# Reshaping a minibinder against a Microbacterium sigma factor

Our starting design was a minibinder of 93 residues, and it had no dependable way of sitting on its target, a sigma-70 family RNA polymerase sigma factor from an unclassified Microbacterium. Every structure and every effect on binding described here was predicted by computation, not measured.

The target sequence, which may be one domain of the protein: MAARSETAGTTGILNTRSEQRQAEKRRVFDPLFSRYWLPVTRHVECYLDVDAEVYEVVAQVFQIAWERLRPARPGGLTWLLRIAEGVLRDRRRRGGLREPVLDAVHKNVVTNPAEASTLDRRDVLQAMARLNERERRVVVLTYWDGLSTGEAAEVMRSRPGAVRATLRRAREKLRDALEGGSQW

The starting binder: DLKEEADHIIRFIKNINLDDEKDKKILEEKMKELQKLMVYIENDEASKEELKKIRKIVKEIIELLEEKGFKKNPFVIFALKYFDEKLEELIKE

Backbone model:
């Protein structure tokens, strides 16, 4: 019987199967994208302050997600953030050592909202600068991205206990840096 | 939130790089038109007529990108299609 080769615009069974695979991927990808593109963008903005770089990274994250998507097991936010962390890490290696940009953090409280009402932007940025790279990642993942320590561990490919210990140290450093102003 | 999405859409379009200078100019023109209309969204003053105008331009940008730049970065096309669908829902309300 006649194939739908004209609709596919190509030859035979291979193109039809390729079209079916792409349609299936699209059907799974669209909800993933619509749910998470904004959270992923917000995450990347914690590390980059140049719009072109932010959206370049976000585009790369979703291109990689599209390429790696398995329709039977679509990932969620932790899977996408793991991709984002990899892209950011690769850019740091190629661009040399860069300090994370914390501008998005100054818009929101790093710790308790009631305590944030007494802090100024400079003190928050200064406190976050006291953290090492791993400590900053844990704070962003847990407080900014809203992940549990288990979910953050999944993103970081780390043990939950190690993440909890890192978070505790980060909290102590933030409290110490902010209490230096006698504001706690 | 529609304002935050509109803001990111404009930023995404600004960072598209097309190879053809003629296509770049077409995109820039459409982006300028879109930015003027997005002010209505930013101010919570967009009528259904302004939303329809925004949709028309968004669809034109989608067509340009699907023709000239889809394979390099499908992310922007997906974002624009999602935004268009959201606008359609708002117009029907």
């Amino acid at each position: 019987m006649a194939a739908r080769s004209e609709t596919a615009g190509t030859t035979g069974i291979l193109n039809t199967r390729s079209e079916q695979r792409q349609a299936e991927k699209r059907r799974v990808f669209d909800p993933l994208f619509s749910r998470y593109w904004l959270p992923v963008t917000r995450h990347v903005e914690c590390y980059l302050d140049v719009d072109a770089e932010v959206y370049e990274v976000v585009a790369q994250v979703f291109q990689i997600a599209w390429e790696r998507l398995r329709p039977a097991r679509p990932g969620g936010l932790t899977w996408l953030l793991r991709i984002a962390e990899g892209v950011l890490r690769d850019r740091r290696r190629r661009g040399g050592l860069r300090e994370p940009v914390l501008d998005a953090v100054h818009k929101n409280v790093v710790t308790n909202p009631a305590e944030a009402s007494t802090l100024d932007r400079r003190d928050v940025l200064q406190a976050m600068a006291r953290l090492n790279e791993r400590e900053r990642r844990v704070v962003v993942l847990t407080y900014w991205d809203g992940l549990s320590t288990g979910e953050a561990a999944e993103v970081m490919r780390s043990r939950p206990g190690a993440v909890r210990a890192t978070l505790r140290r980060a909290r102590e450093k933030l409290r110490d840096a902010l209490e230096g102003g006698s504001q706690w | 939130d529609l304002k935050e999405e509109a803001d990111h859409i404009i930023r995404f379009i600004k960072n598209i790089n097309l190879d053809d200078e003629k296509d770049k100019k077409i995109l820039e023109e459409k982006m300028k038109e879109l930015q003027k209309l997005m002010v209505y969204i930013e101010n919570d003053e967009a009528s259904k007529e302004e939303l329809k105008k925004i949709r028309k331009i968004v669809k034109e940008i989608i067509e340009l990108l699907e023709e000239k730049g889809f394979k390099k970065n499908p992310f922007v096309i997906f974002a624009l299609k999602y935004f268009d669908e959201k606008l359609e829902e708002l117009i029907k309300e």

Each variant was made from the best design so far, which we will call the parent, and was compared with it. All changes were in the binder.

## 1. K81L

We begin in the binder's helix 4, where K81 became leucine. With the parent's placement uncertain, the lysine had no partners we could name. Predicted affinity was lower, and the starting design stayed. The variant had no reliable placement either, so contacts could not explain the loss.

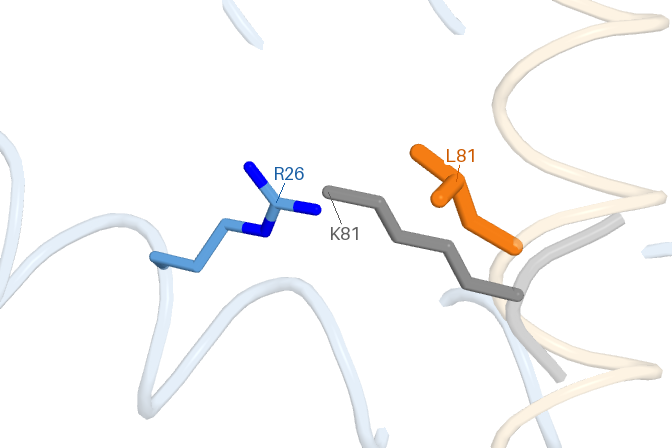
K81L is shown with target R26, with the old side chain gray, the new one orange and target residues blue, as in every close-up. Throughout, dashed lines are the polar contacts of just the one model drawn; only those that persist from model to model count as bonds in the text.

## 2. E4V

Over in helix 1, E4 became valine, trading a negative charge for a small branched hydrocarbon. The glutamate likewise had no identifiable partners. The change was predicted to be harmful and was dropped. The binder remained unsettled on the target, which left the cause open.

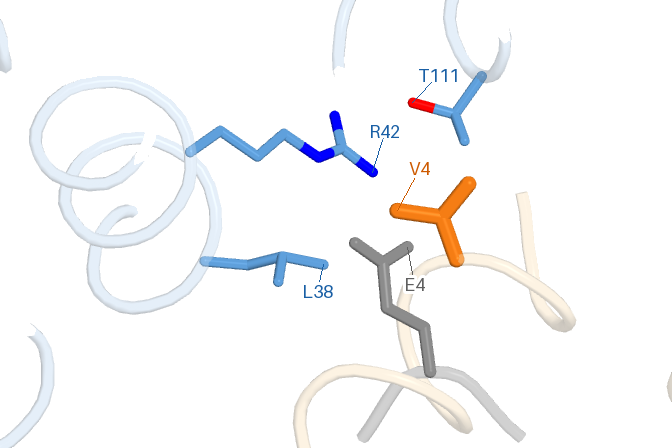
E4V is shown with target L38, R42 and T111.

## 3. Y82F

Y82F removed just a hydroxyl from a ring in helix 4, whose contacts were also unknown. It was predicted to be helpful, and this variant became the parent.

Now we had a credible complex to look at, with binder F82 lying against target D30, F33 and S34. Phenylalanine may have suited this helical surface because it could nestle there without a hydroxyl having to give up its water.

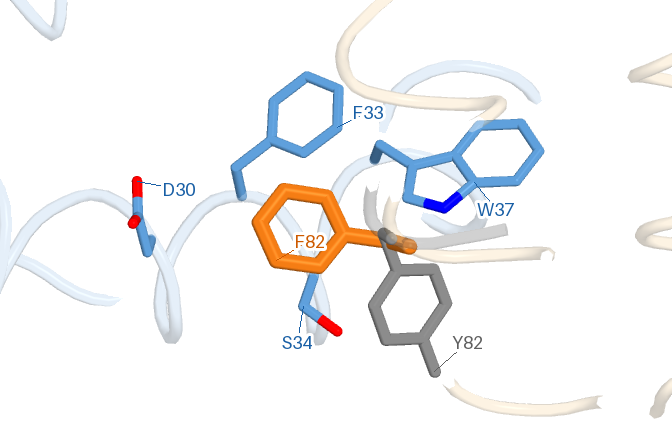
Y82F appears with target D30, F33, S34 and W37.

## 4. E4L

In the new parent, binder E4 touched target L38 and formed a salt bridge with target R42. Here it became leucine. Predicted affinity was lower, so the glutamate stayed.

The variant could no longer be placed with confidence. Leucine cannot pair with arginine's charge, which suggested that the salt bridge helped to position helix 1.

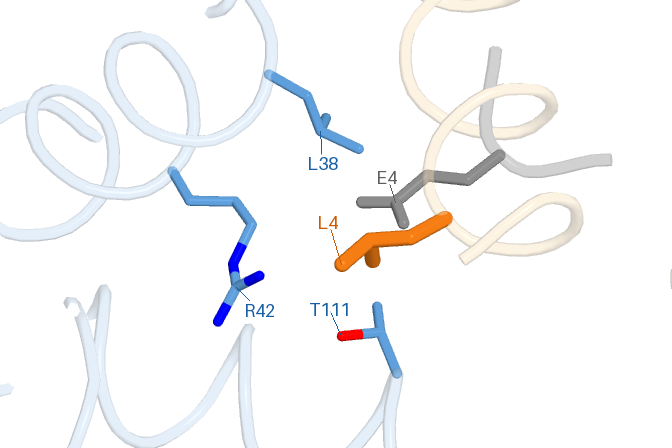
E4L is drawn with target L38, R42 and T111.

## 5. F78D

Binder F78, in helix 4, rested against target F33, and this variant replaced its ring with a short, charged aspartate. The change was predicted to be harmless, but with no gain it was not kept.

D78 still touched target F33 and added a salt bridge to target R26, while binder F75 lost contact with target W37. The new charge pair may have roughly repaid the lost hydrophobic contact.

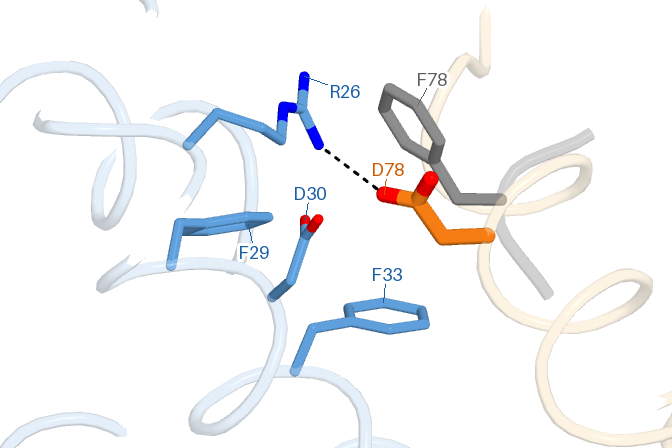
F78D is shown with target R26, F29, D30 and F33.

## 6. F75L

A turn earlier in helix 4, F75 sat among target F33, W37, V58 and A59. What would leucine do there? Predicted affinity was higher, and F75L was carried forward.

L75 touched target F33, Y55, V58 and A59, and helix 1 adjusted too. Binder I9 reached target W37 and binder F12 reached target T41 and V54, although binder R11 lost its hydrogen bond and packing with target Y55. The smaller side chain plausibly let both helices settle more snugly onto this hydrophobic surface.

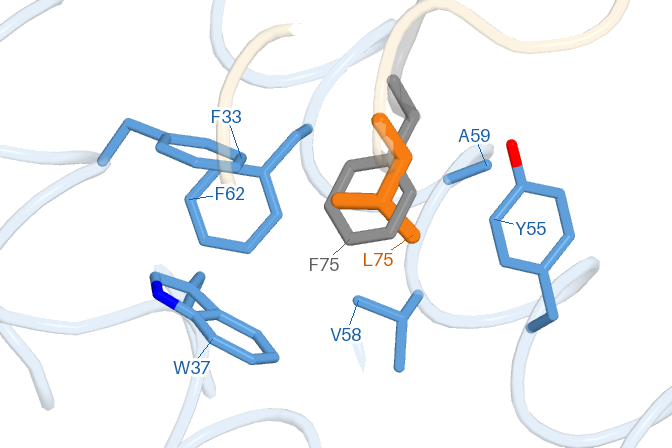
F75L appears with target F33, W37, Y55, V58, A59 and F62.

## 7. A79F

Binder A79, also in helix 4, met target W37 with a side chain of just one methyl group. Enlarging it to phenylalanine was predicted to be very harmful, and the parent stood.

No dependable binding arrangement remained. The likely reading is that the helix lay too close to the target here to admit a ring.

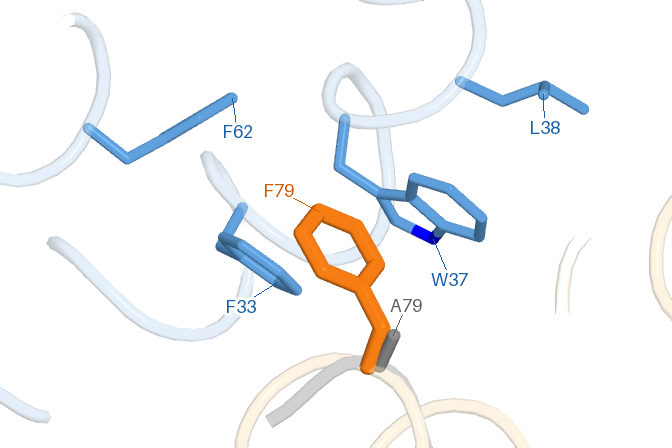
A79F, laid onto the earlier design's pose, is shown with target F33, W37, L38 and F62.

## 8. N15S

At the end of helix 1, N15 touched target D51 and A52, and it was shortened to serine. Predicted affinity was about the same, so the asparagine remained.

S15 kept only the contact with target A52, but binder R11 picked up target D51, and binder H8 reached target T41. These gains and losses may simply have cancelled.

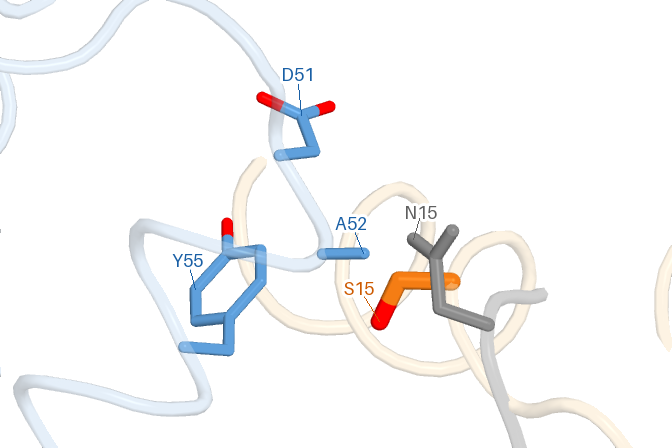
N15S is drawn with target D51, A52 and Y55.

## 9. L75D

Binder L75, surrounded by target F33, Y55, V58 and A59, became aspartate, which is similarly branched but charged. Predicted affinity was far lower, and the change was discarded.

The binder lost its well-defined placement. Burying a carboxylate with no positive partner is costly, and that probably made aspartate a poor match for this patch.

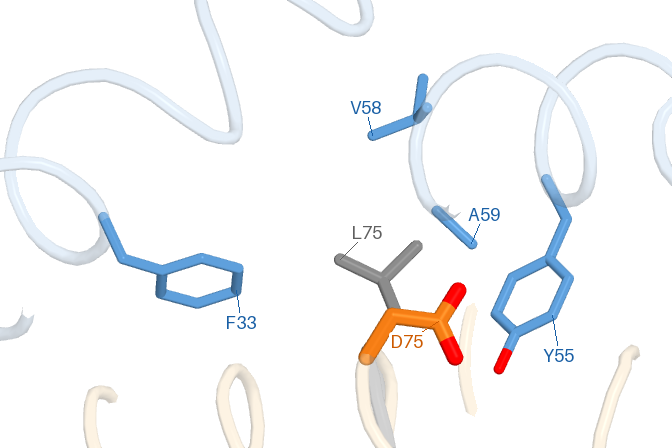
L75D, laid onto the earlier design's pose, is shown with target F33, Y55, V58 and A59.

## 10. L75Y

The same leucine, with the same neighbours, next became tyrosine. This change was predicted to be strongly harmful, so L75 stayed.

Again the complex was uncertain. Recall that phenylalanine had already fared worse than leucine here. Tyrosine restored that bulk and added a polar hydroxyl, so the site appeared to select for both modest size and nonpolar character.

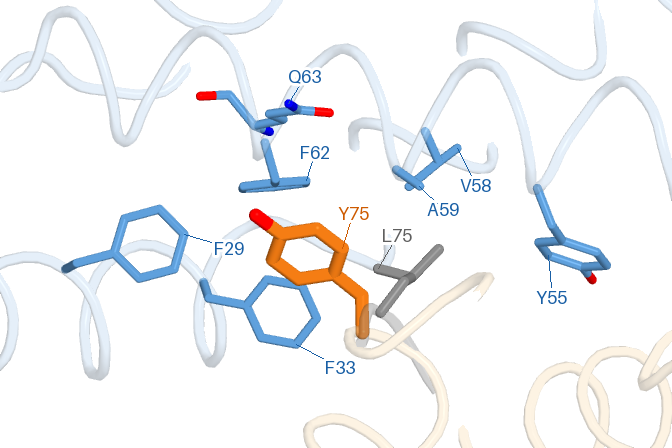
L75Y appears with target F29, F33, Y55, V58, A59, F62 and Q63.

## 11. F82H

Binder F82, lying across target D30, F33 and S34, was changed to histidine. The variant had lower predicted affinity and was set aside.

H82 touched only target S34. Contacts shifted elsewhere in both directions: binder F78 gained target F29, for example, while binder H8 lost its hydrogen bond to target E45. With tyrosine and histidine both faring worse than phenylalanine, this position seemed to prefer a wholly nonpolar ring.

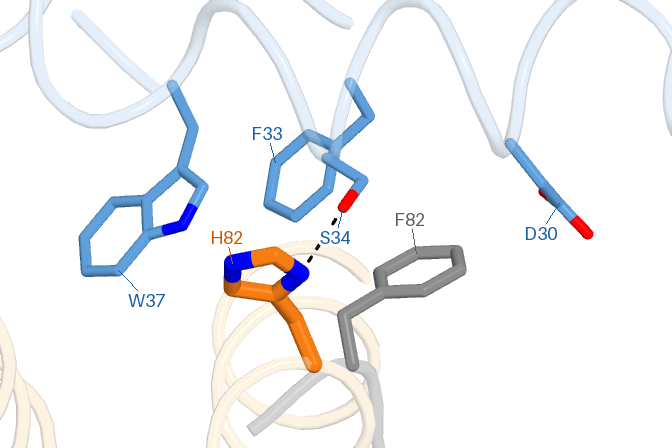
F82H is shown with target D30, F33, S34 and W37.

## 12. E4I

Back in helix 1, E4 was still touching target L38 and paired with target R42 when it became isoleucine. The change was predicted to be harmful, and the parent was retained.

I4 kept the L38 contact without the salt bridge, and binder V76 parted from target Y55. Valine, leucine and isoleucine had now all fallen short of glutamate. That pointed to the charge, although the valine was tried before any salt bridge could be seen.

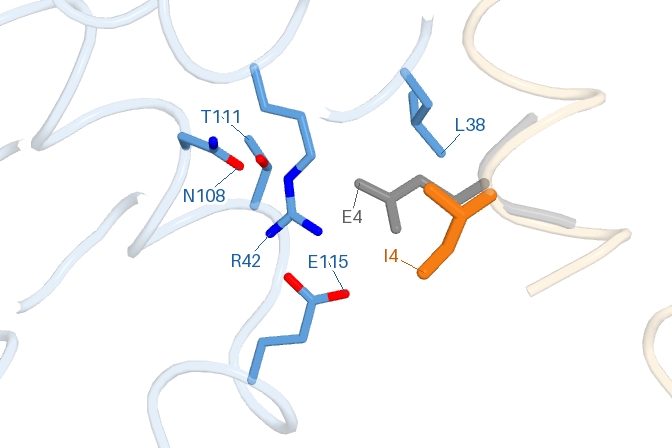
E4I is drawn with target L38, R42, N108, T111 and E115.

## 13. F78L

Binder F78, still against target F33, was changed to leucine. Predicted affinity came out lower, so the ring stayed.

L78 still touched target F33, but binder F12 left target T41 and V54, and binder H8 moved its hydrogen bond from target E45 to Y55. New contacts, including binder L75 with target F62, evidently did not compensate. Perhaps losing the ring carried a cost that aspartate had offset with a salt bridge and leucine could not.

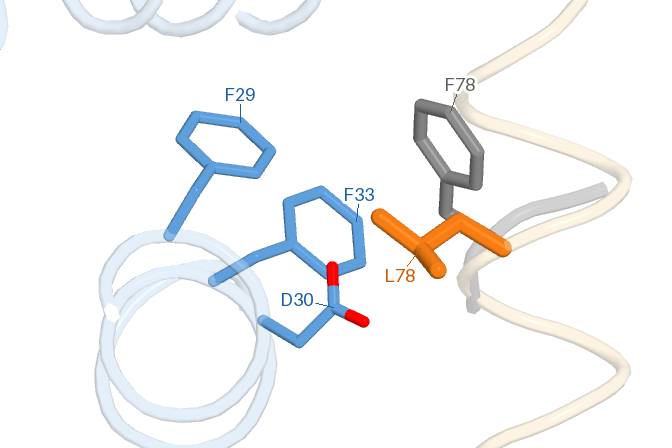
F78L appears with target F29, D30 and F33.

## 14. H8T

In the middle of helix 1, H8 leaned on target W37 and L38 and hydrogen-bonded to target E45. It became threonine. The change was predicted to be helpful and gave us a new parent.

T8 kept both packing partners without the hydrogen bond, while binder R11 took over from binder N15 in touching target D51. A compact side chain may have fitted better beside the tryptophan, though the contacts alone did not clearly explain the gain.

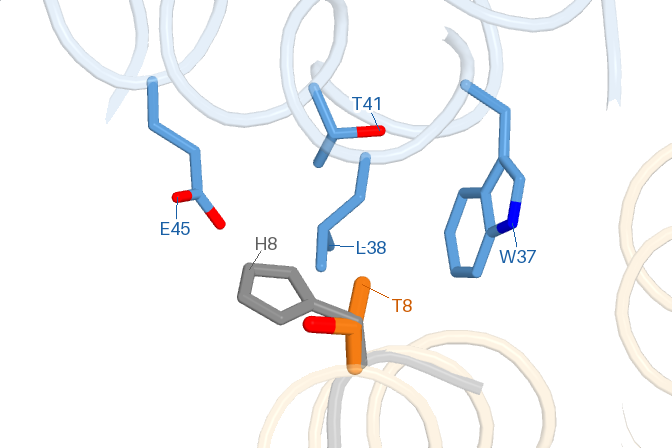
H8T is shown with target W37, L38, T41 and E45.

## 15. N15V, I16V and F78Y

Here three changes came together: N15V in helix 1, I16V in the following loop, and F78Y in helix 4. N15 had touched target A52, I16 had no consistent target partner, and F78 had rested on target F33. Predicted affinity was higher, and all three were kept.

V15 touched target D51, A52 and Y55, while V16 still made no lasting contact. Y78 stayed against target F33 and added a hydrogen bond to target D30. Broader packing and the new bond could both have helped, but no single change can be given the credit.

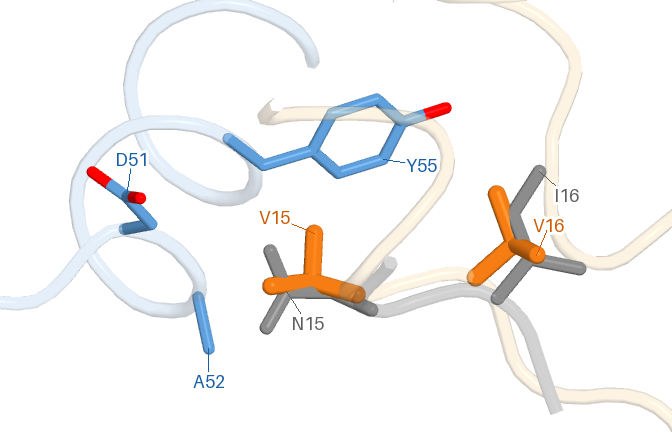
N15V and I16V are shown with target D51, A52 and Y55.

## The resulting design and what this target wants

That last variant was the best overall, carrying H8T, N15V, I16V, F75L, F78Y and Y82F. Its predicted affinity was far higher than that of the starting design, and its interface was modelled with confidence.

Its sequence: DLKEEADTIIRFIKVVNLDDEKDKKILEEKMKELQKLMVYIENDEASKEELKKIRKIVKEIIELLEEKGFKKNPLVIYALKFFDEKLEELIKE

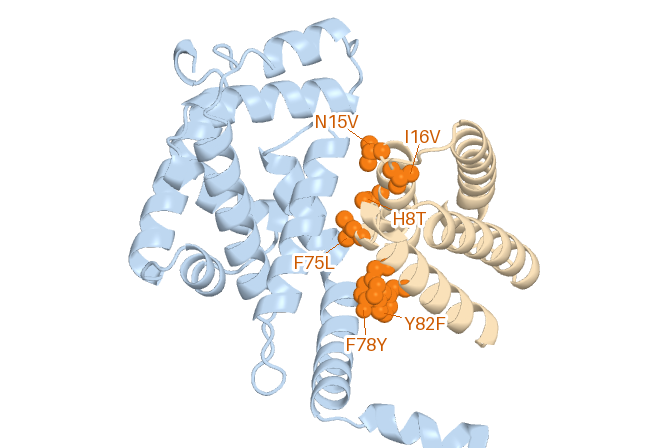
The whole final complex is shown with the target pale blue, the binder pale orange and the side chains that differ from the start as orange spheres.

So what should we take away? The predictions favored two binder helices covering a hydrophobic surface built around target F33, W37 and Y55. On helix 4, they favored leucine at 75, a small residue at 79 and a nonpolar ring at 82. Position 78 suited an aromatic ring against target F33, with tyrosine also reaching target D30, although aspartate was tolerated. The backbone at binder L75 and V76 hydrogen-bonded to target Y55.

On helix 1, they favored glutamate at 4 opposite target R42 and a compact threonine at 8. In the best design, binder E5, I9 and F12 also gathered around target W37, binder F12 and V15 touched target Y55, and binder R11 formed salt bridges with target E45 and D51, though these contributions were not isolated.

The predictions argued against hydrophobic replacements for binder E4, leucine at 78 and polar rings at 82. Above all, they favored keeping aspartate and tyrosine out of position 75, and a bulky ring out of position 79.